Side-chain substitutions in a nanobody designed against FliS

The target was the bacterial flagellar secretion chaperone FliS: MKDGYTAYQTANIDTADQGKLILIAYDVAIKHCRLALEIFADRTKAEERTKHLFKVQDAVAELMGALRLDVGDIAKNLYRLYEYMNWRLVNAGIKQKPEHVQEVLGYLTDLRGAWKDAVESIKAQKKVSMDNGQPASIAVSG

The starting nanobody, numbered sequentially rather than by an antibody scheme, was: QVQLVETGGGLVQPGGSLRLSCTASGFIFEITIATWYRQAPGKQRELVAVINVVKNEANYTDSVRGRFTISRDNTKNMVYLQMNSLKPEDTAVYYCNVNVIRSWGQGTQVTVSS

The predicted pose of the binder on its target:
């Protein structure tokens, strides 16, 4: 998933702020997947379920729009995965299939974890560079 | 900058037909998922139809199944909704989307009345 983090980097280097925004989008998507699942079988709450599914789709669309597809195949593969997630979410609404939402929630949770690790790794590298007052150096340990 | 433009709406009598068109200008990816939504006054936007072009699979909400057909013209970057046997409850503004992007068009009004 290190290459997935590269897929979101831009030439206007503020990767920590972009990393935080990406994590927020995942958190919004995950939250609304869970909320939709909690009420999925309740026919009196179908309209509320639909609102949650739209919020998941909006957050996934934000993740898709942030991708830099010019940086290689990894960004294109993430875009295809987001397309698949959207397909499942749309069909979850039409076919009333909570298992589609559960599948998407699984992907989002895994991706968020990997993205969090990548963001924290970049922050650690920035902190070492700032503390030393020099460009980042290779730390050798035995 | 992706712009979605819906056309083909109008006033039609019950039992009539309309064909809606959707153009996605500025969209640089292949359309793999296309959707149509509709919104009646005072109602939430609802999904009507979806097509996955790669899987060649289309799905429809129960209220339109058998009457509406979603399709795509790959060569013109166009998405269509063929609407047959129209009913007054089909009255709404219709919106398309491609690959479930954040952008929305102005929609096209469909009015079914005697």
């Amino acid at each position: 998933m290190k290459d997935g983090y590269t897929a979101y980097q831009t030439a206007n280097i503020d990767t920590a702020d972009q990393g935080k925004l990406i994590l927020i989008a995942y958190d919004v998507a995950i939250k609304h997947c869970r909320l939709a699942l909690e009420i999925f079988a309740d026919r009196t709450k179908a309209e509320e379920r639909t609102k949650h599914l739209f919020k998941v789709q909006d957050a996934v669309a934000e993740l898709m729009g942030a991708l830099r597809l010019d940086v290689g195949d990894i960004a294109k593969n993430l875009y295809r995965l987001y397309e698949y997630m959207n397909w499942r979410l749309v069909n979850a609404g039409i076919k009333q299939k909570p298992e589609h939402v559960q599948e998407v929630l699984g992907y989002l949770t895994d991706l968020r974890g990997a993205w969090k690790d990548a963001v924290e790794s970049i922050k650690a590298q920035k902190k070492v560079s700032m503390d030393n007052g020099q460009p980042a150096s290779i730390a050798v340990s035995g | 900058q992706v712009q979605l433009v819906e056309t083909g709406g109008g006033l039609v009598q019950p039992g009539g037909s309309l064909r809606l068109s959707c153009t996605a200008s500025g969209f640089i990816f292949e359309i793999t998922i296309a959707t149509w939504y509709r919104q009646a006054p005072g109602k939430q936007r609802e999904l009507v139809a979806v097509i996955n072009v790669v899987k060649n699979e289309a799905n429809y909400t129960d209220s339109v199944r058998g009457r509406f057909t979603i399709s795509r013209d790959n060569t013109k970057n166009m998405v269509y909704l063929q609407m047959n046997s129209l009913k007054p409850e089909d009255t709404a503004v219709y919106y398309c989307n491609v690959n479930v992007i954040r952008s929305w068009g102005q929609g096209t009004q469909v009015t079914v009345s005697s």

Nothing here was measured at the bench: both the structures and the outcomes are computed predictions.

The first candidate combined Ile33Val in CDR1 with Val100Asn in CDR3, and it ranked higher than the start. The shorter Val33 stayed against target Trp87 but no longer reached target Glu83. Asn100 kept the packing on target Asn86 and added a hydrogen bond to the backbone of target Gln57, a residue that binder Tyr37 now bonded to as well. These polar links plausibly outweighed the lost packing. This became the working design.

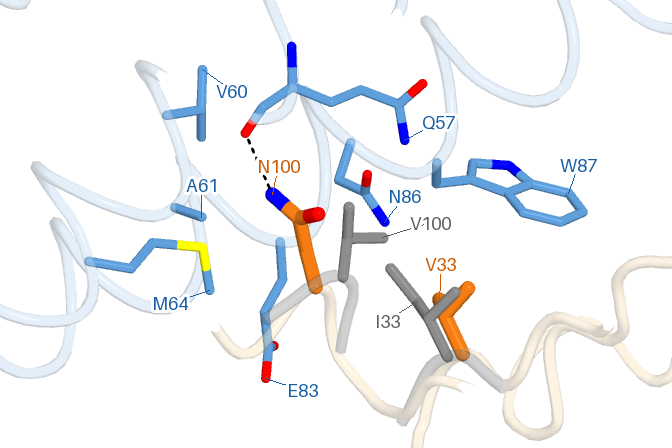
Val100Asn and Ile33Val near target Gln57, Asn86 and Trp87, with old side chains gray, new ones orange and target residues blue. Throughout, dashed lines are the polar contacts of just the one model drawn; only those that persist from model to model count as bonds in the text.

Phe27Leu in CDR1 with Glu57Tyr in CDR2 ranked far lower than the working design. Phe27 had only grazed target Tyr79, while Glu57 had rested on target Trp87. The candidate could not be placed reliably on FliS, so there were no new contacts to explain the drop.

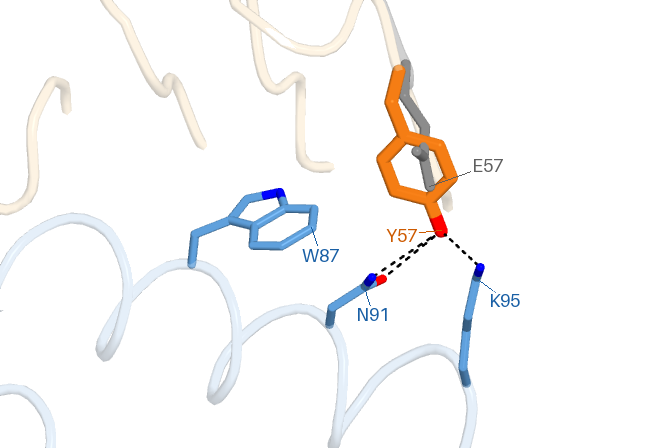
Glu57Tyr beside target Trp87, Asn91 and Lys95.

Next came Phe29Trp in CDR1 and Asn59Tyr in CDR2, which also ranked far lower. Phe29 had leaned on target Leu69, and Asn59 had hydrogen-bonded to target Asn91 while touching target Ile94. The bulkier rings may not have fitted, but the predicted arrangement was too uncertain to tell.

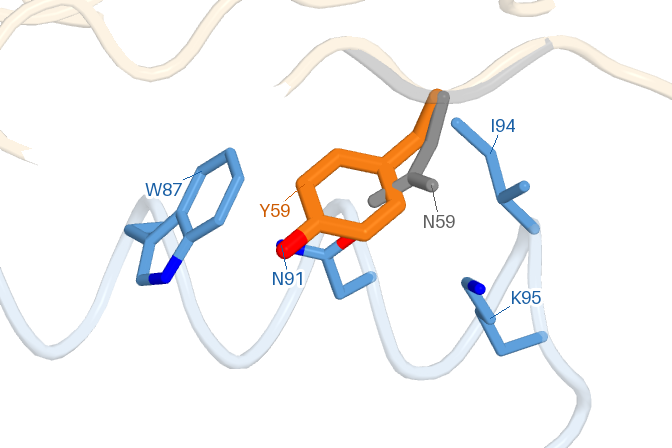
Asn59Tyr, laid onto the earlier design's pose, near target Asn91, Ile94 and Lys95.

Two CDR2 substitutions, Glu57Gln and Asn59Gly, gave a candidate that ranked lower. Gln57 lay against target Trp87 as the glutamate had. Gly59, having no side chain, lost the hydrogen bond to target Asn91 and most of the contact with target Ile94, making it the likelier cause.

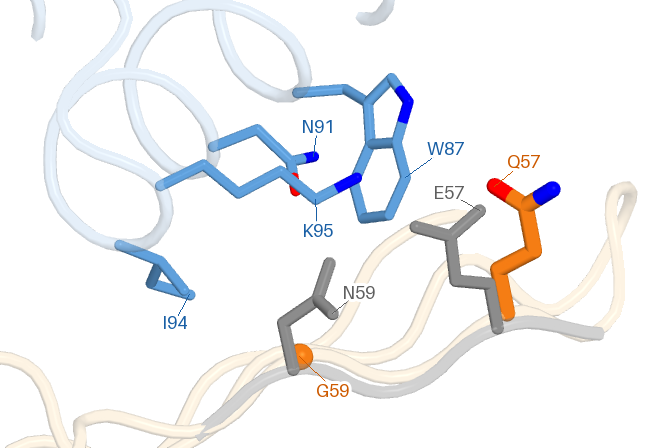
Asn59Gly and Glu57Gln with target Trp87, Asn91, Ile94 and Lys95.

With Val33Ala in CDR1 and Asn99Ser in CDR3, the nanobody ranked far lower. Val33 had covered part of target Trp87, and Asn99 had hydrogen-bonded to target Glu83. Shortening both may have put those partners out of reach, though no dependable pose emerged to confirm it.

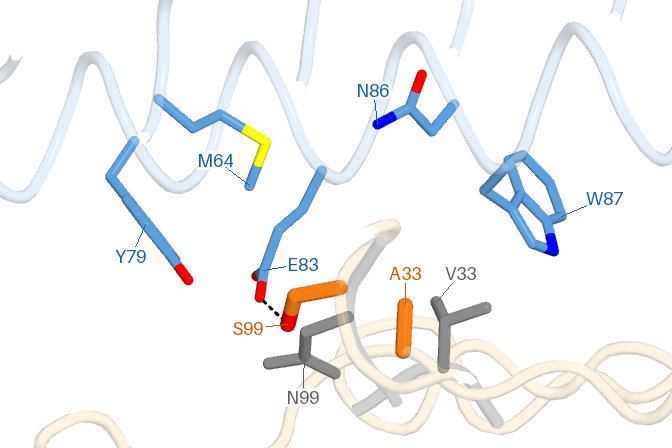
Asn99Ser and Val33Ala near target Tyr79, Glu83 and Trp87.

Pairing Phe29Tyr in CDR1 with Asn52Asp in CDR2 ranked far lower too. Like the residues they replaced, Tyr29 met target Leu69 and Asp52 met target Trp87. However, binder Lys55 and Glu57 both came away from that tryptophan, even as binder Asn100 gained a hydrogen bond to target Asn86. A new charge beside the indole ring, or a hydroxyl beside the leucine, may have been costly to shield from water.

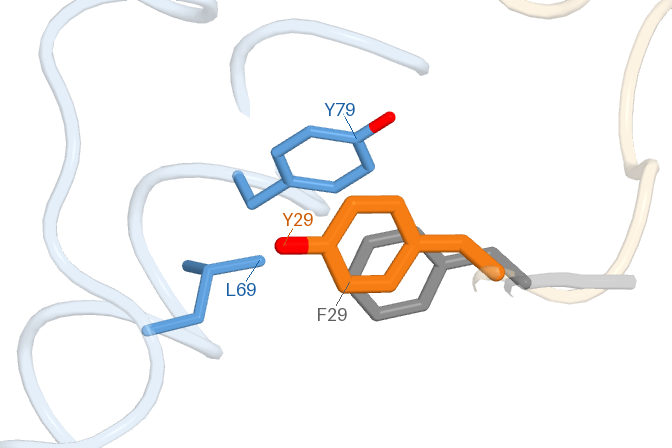
Phe29Tyr beside target Leu69 and Tyr79.

Phe29Leu and Thr32Ser, both in CDR1, ranked higher. Where Phe29 had contacted only target Leu69, Leu29 reached target Tyr79 too. Thr32 had hardly met target Glu83, whereas Ser32 hydrogen-bonded to it. The smaller side chains probably let the loop settle more comfortably, although their contributions could not be separated. Both joined the working design.

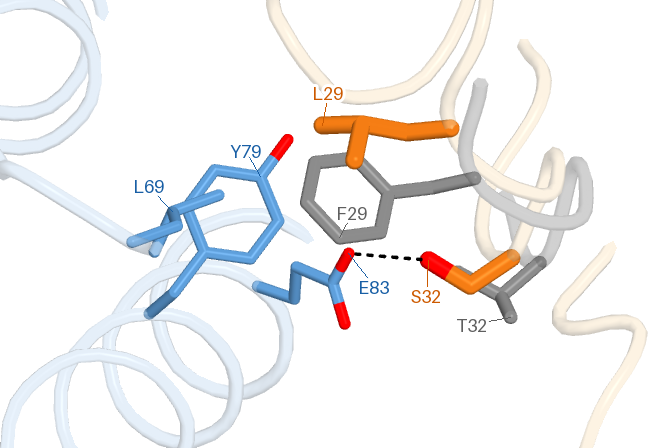
Phe29Leu and Thr32Ser with target Leu69, Tyr79 and Glu83.

The candidate carrying Ile28Thr in CDR1 and Val54Lys in CDR2 ranked higher than that updated design. Neither position made lasting contact with FliS before or after. Elsewhere, binder Asn99 gained a hydrogen bond to target Tyr79, and binder Asn100 settled against target Ala61. The benefit was presumably indirect, perhaps because polar residues suit positions outside the interface better than greasy ones. Both substitutions were carried forward.

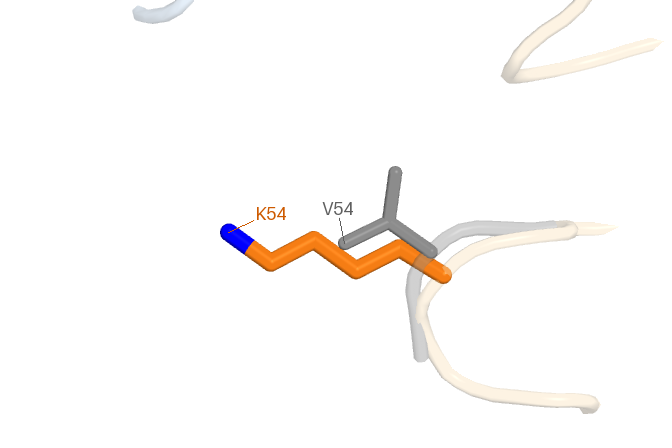
Val54Lys, with no target residue near enough to be drawn.

Ser32His in CDR1 plus Arg102Trp in CDR3 ranked far lower. His32 preserved the hydrogen bond to target Glu83. Arg102 had lain along target Ala61, Glu62 and Gly65, forming a salt bridge with the glutamate and a hydrogen bond to the glycine backbone; Trp102 merely brushed target Asp58. Binder Leu29 also left target Leu69. Losing the arginine's network seemed the main cost, and a new salt bridge from binder Arg45 to target Asp58 did not make up for it.

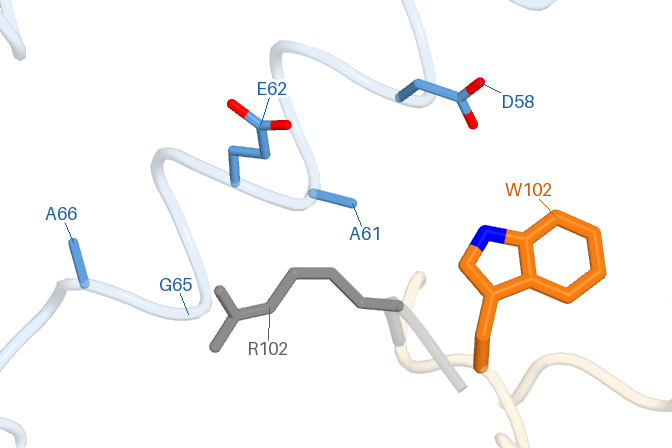
Arg102Trp among target Asp58, Ala61, Glu62 and Gly65.

Introducing Phe27Val in CDR1 and Asn100Tyr in CDR3 left the candidate ranked far lower. Val27 lost the faint contact with target Tyr79. Tyr100 still touched target Asn86 but gave up target Ala61 and the backbone bond to target Gln57, and binder Tyr37 lost its own bond to that glutamine. The large ring may have crowded this spot and displaced its neighbours.

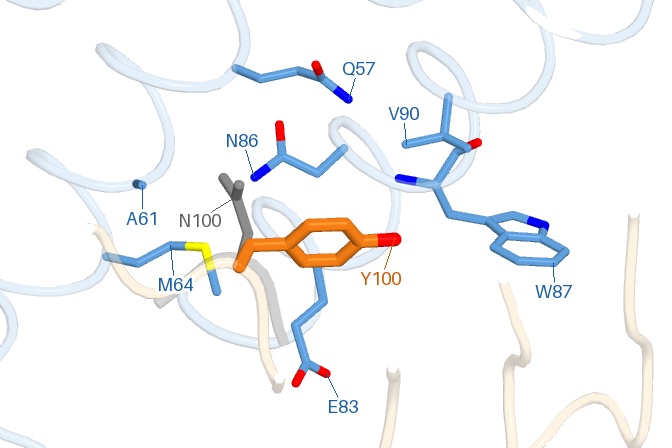
Asn100Tyr near target Gln57, Ala61, Met64 and Asn86.

Thr28Ile in CDR1 with Asn100Gly in CDR3 ranked about level with the working design and was not adopted. Ile28 picked up a marginal contact with target Tyr79. Gly100 lost the hydrogen bond to target Gln57 and only skimmed target Ala61, Met64 and Asn86. That bond was therefore probably dispensable, unless gains elsewhere, such as binder Asn99 packing against target Glu83, masked its loss.

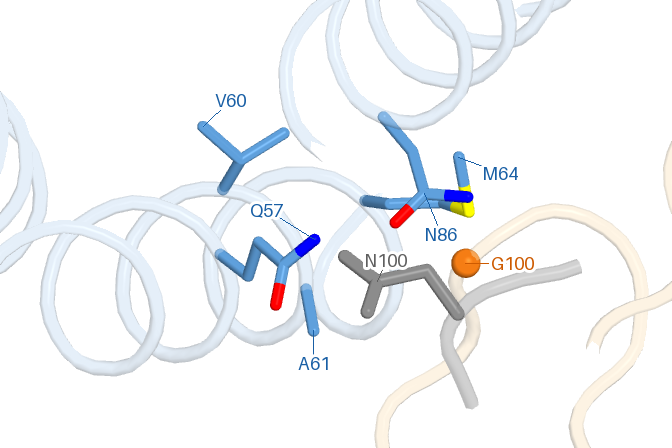
Asn100Gly with target Gln57, Ala61, Met64 and Asn86.

Thr35Arg in CDR1 and Val50Glu in CDR2 together ranked far lower. Thr35 had sat on target Val90, and Val50 on target Trp87, Val90 and Ile94. The prediction gave no trustworthy complex, but two long, charged side chains would be expected to suit this hydrophobic patch poorly.

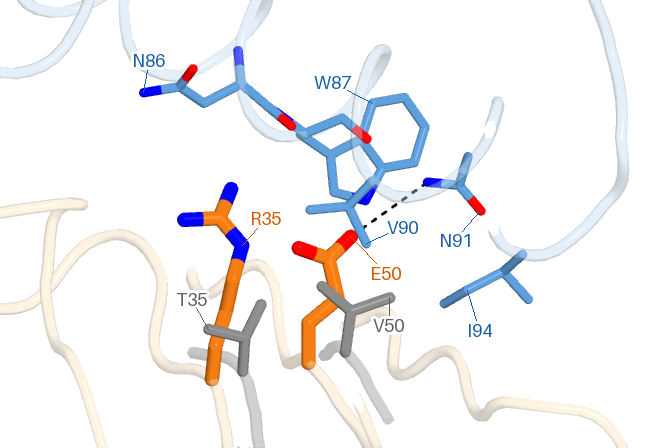
Val50Glu and Thr35Arg near target Trp87, Val90 and Ile94.

A candidate with Asn59Gly in CDR2 and Arg102His in CDR3 ranked far lower. It removed the side chains that had bonded to target Asn91 and Glu62, and its position on FliS was left unresolved. Asn59Gly had appeared earlier in a milder drop, which hinted that the shorter, mostly neutral histidine added a cost of its own.

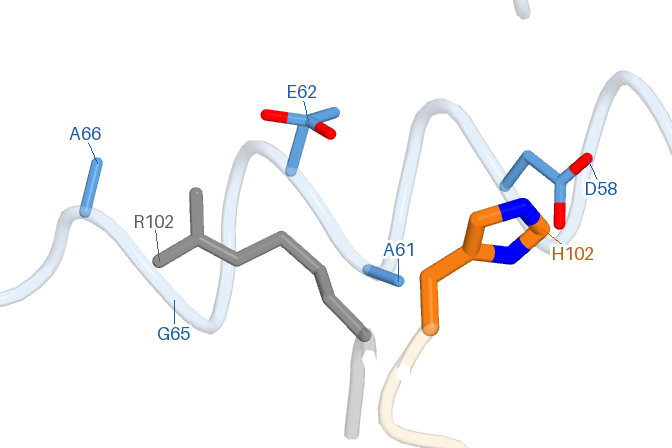
Arg102His, laid onto the earlier design's pose, near target Ala61, Glu62 and Gly65.

Phe27Leu in CDR1, this time with Asn99Asp in CDR3, ranked far lower. Leu27 fell out of range of target Tyr79. Asn99 had hydrogen-bonded to target Tyr79 and Glu83, whereas Asp99 put a negative charge next to that glutamate, and binder Ser32 lost its bond there too. Repulsion between the carboxylates was a likely cause, though the change at binder position 27 could have contributed.

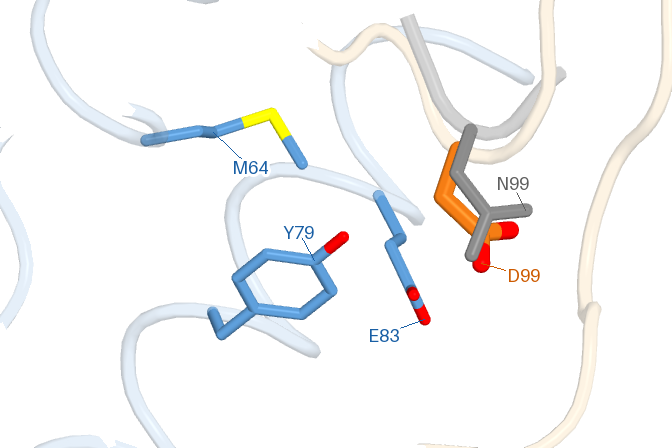
Asn99Asp beside target Met64, Tyr79 and Glu83.

Leu29Ala in CDR1 combined with Arg102Thr in CDR3 ranked far lower. Ala29 no longer held target Leu69 and Tyr79, and Thr102 kept none of the arginine's contacts around target Glu62. Binder Lys55, Asn99 and Asn100 each lost a contact as well. Both replacements were apparently too short to reach the surface.

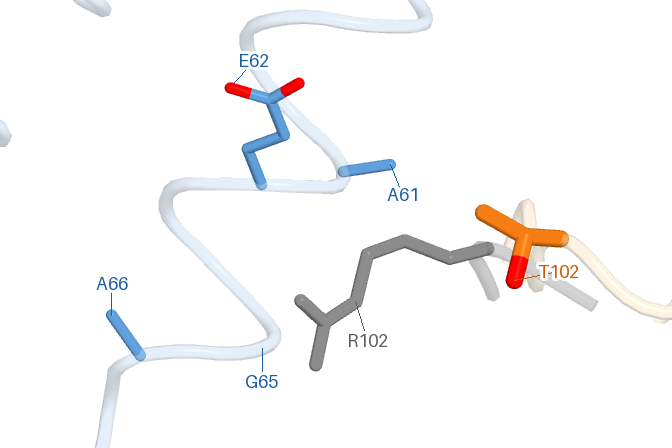
Arg102Thr near target Ala61, Glu62, Gly65 and Ala66.

The best design overall carried Ile28Thr, Phe29Leu, Thr32Ser, Ile33Val, Val54Lys and Val100Asn. It ranked far higher than the start, and its interface was predicted with confidence. Its sequence was: QVQLVETGGGLVQPGGSLRLSCTASGFTLEISVATWYRQAPGKQRELVAVINVKKNEANYTDSVRGRFTISRDNTKNMVYLQMNSLKPEDTAVYYCNVNNIRSWGQGTQVTVSS

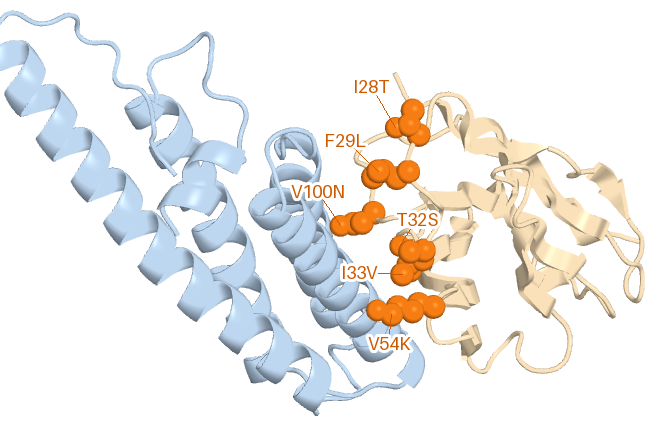
The whole final complex, with FliS pale blue, the nanobody pale orange and the side chains that differ from the start as orange spheres.

Because substitutions always came in pairs, the preferences at single positions are inferences. The predictions favored a binder that covered target Trp87, Val90 and Ile94 with modest, uncharged side chains, here Val33, Thr35, Leu47 and Val50, while its framework Tyr37, Arg45 and Leu47 rested on target Phe54. At binder position 29, a medium-sized aliphatic residue suited target Leu69 and Tyr79.

Around that packing, the predictions favored matched polar groups: binder Arg102 for target Glu62 and the nearby backbone, neutral hydrogen-bond donors at binder Ser32 and Asn99 for target Glu83, and binder Asn59 for target Asn91. Binder position 100 accommodated asparagine or glycine, and polar residues did well together at binder positions 28 and 54. Every candidate that replaced binder Phe27 ranked far lower despite its slight contact, so keeping it looked safest.

The predictions disfavored an acid beside target Glu83, charges on the hydrophobic patch around target Val90, larger aromatic rings at binder positions 29, 59 or 100, alanine at binder positions 29 or 33, and each replacement tried for binder Asn59 and Arg102.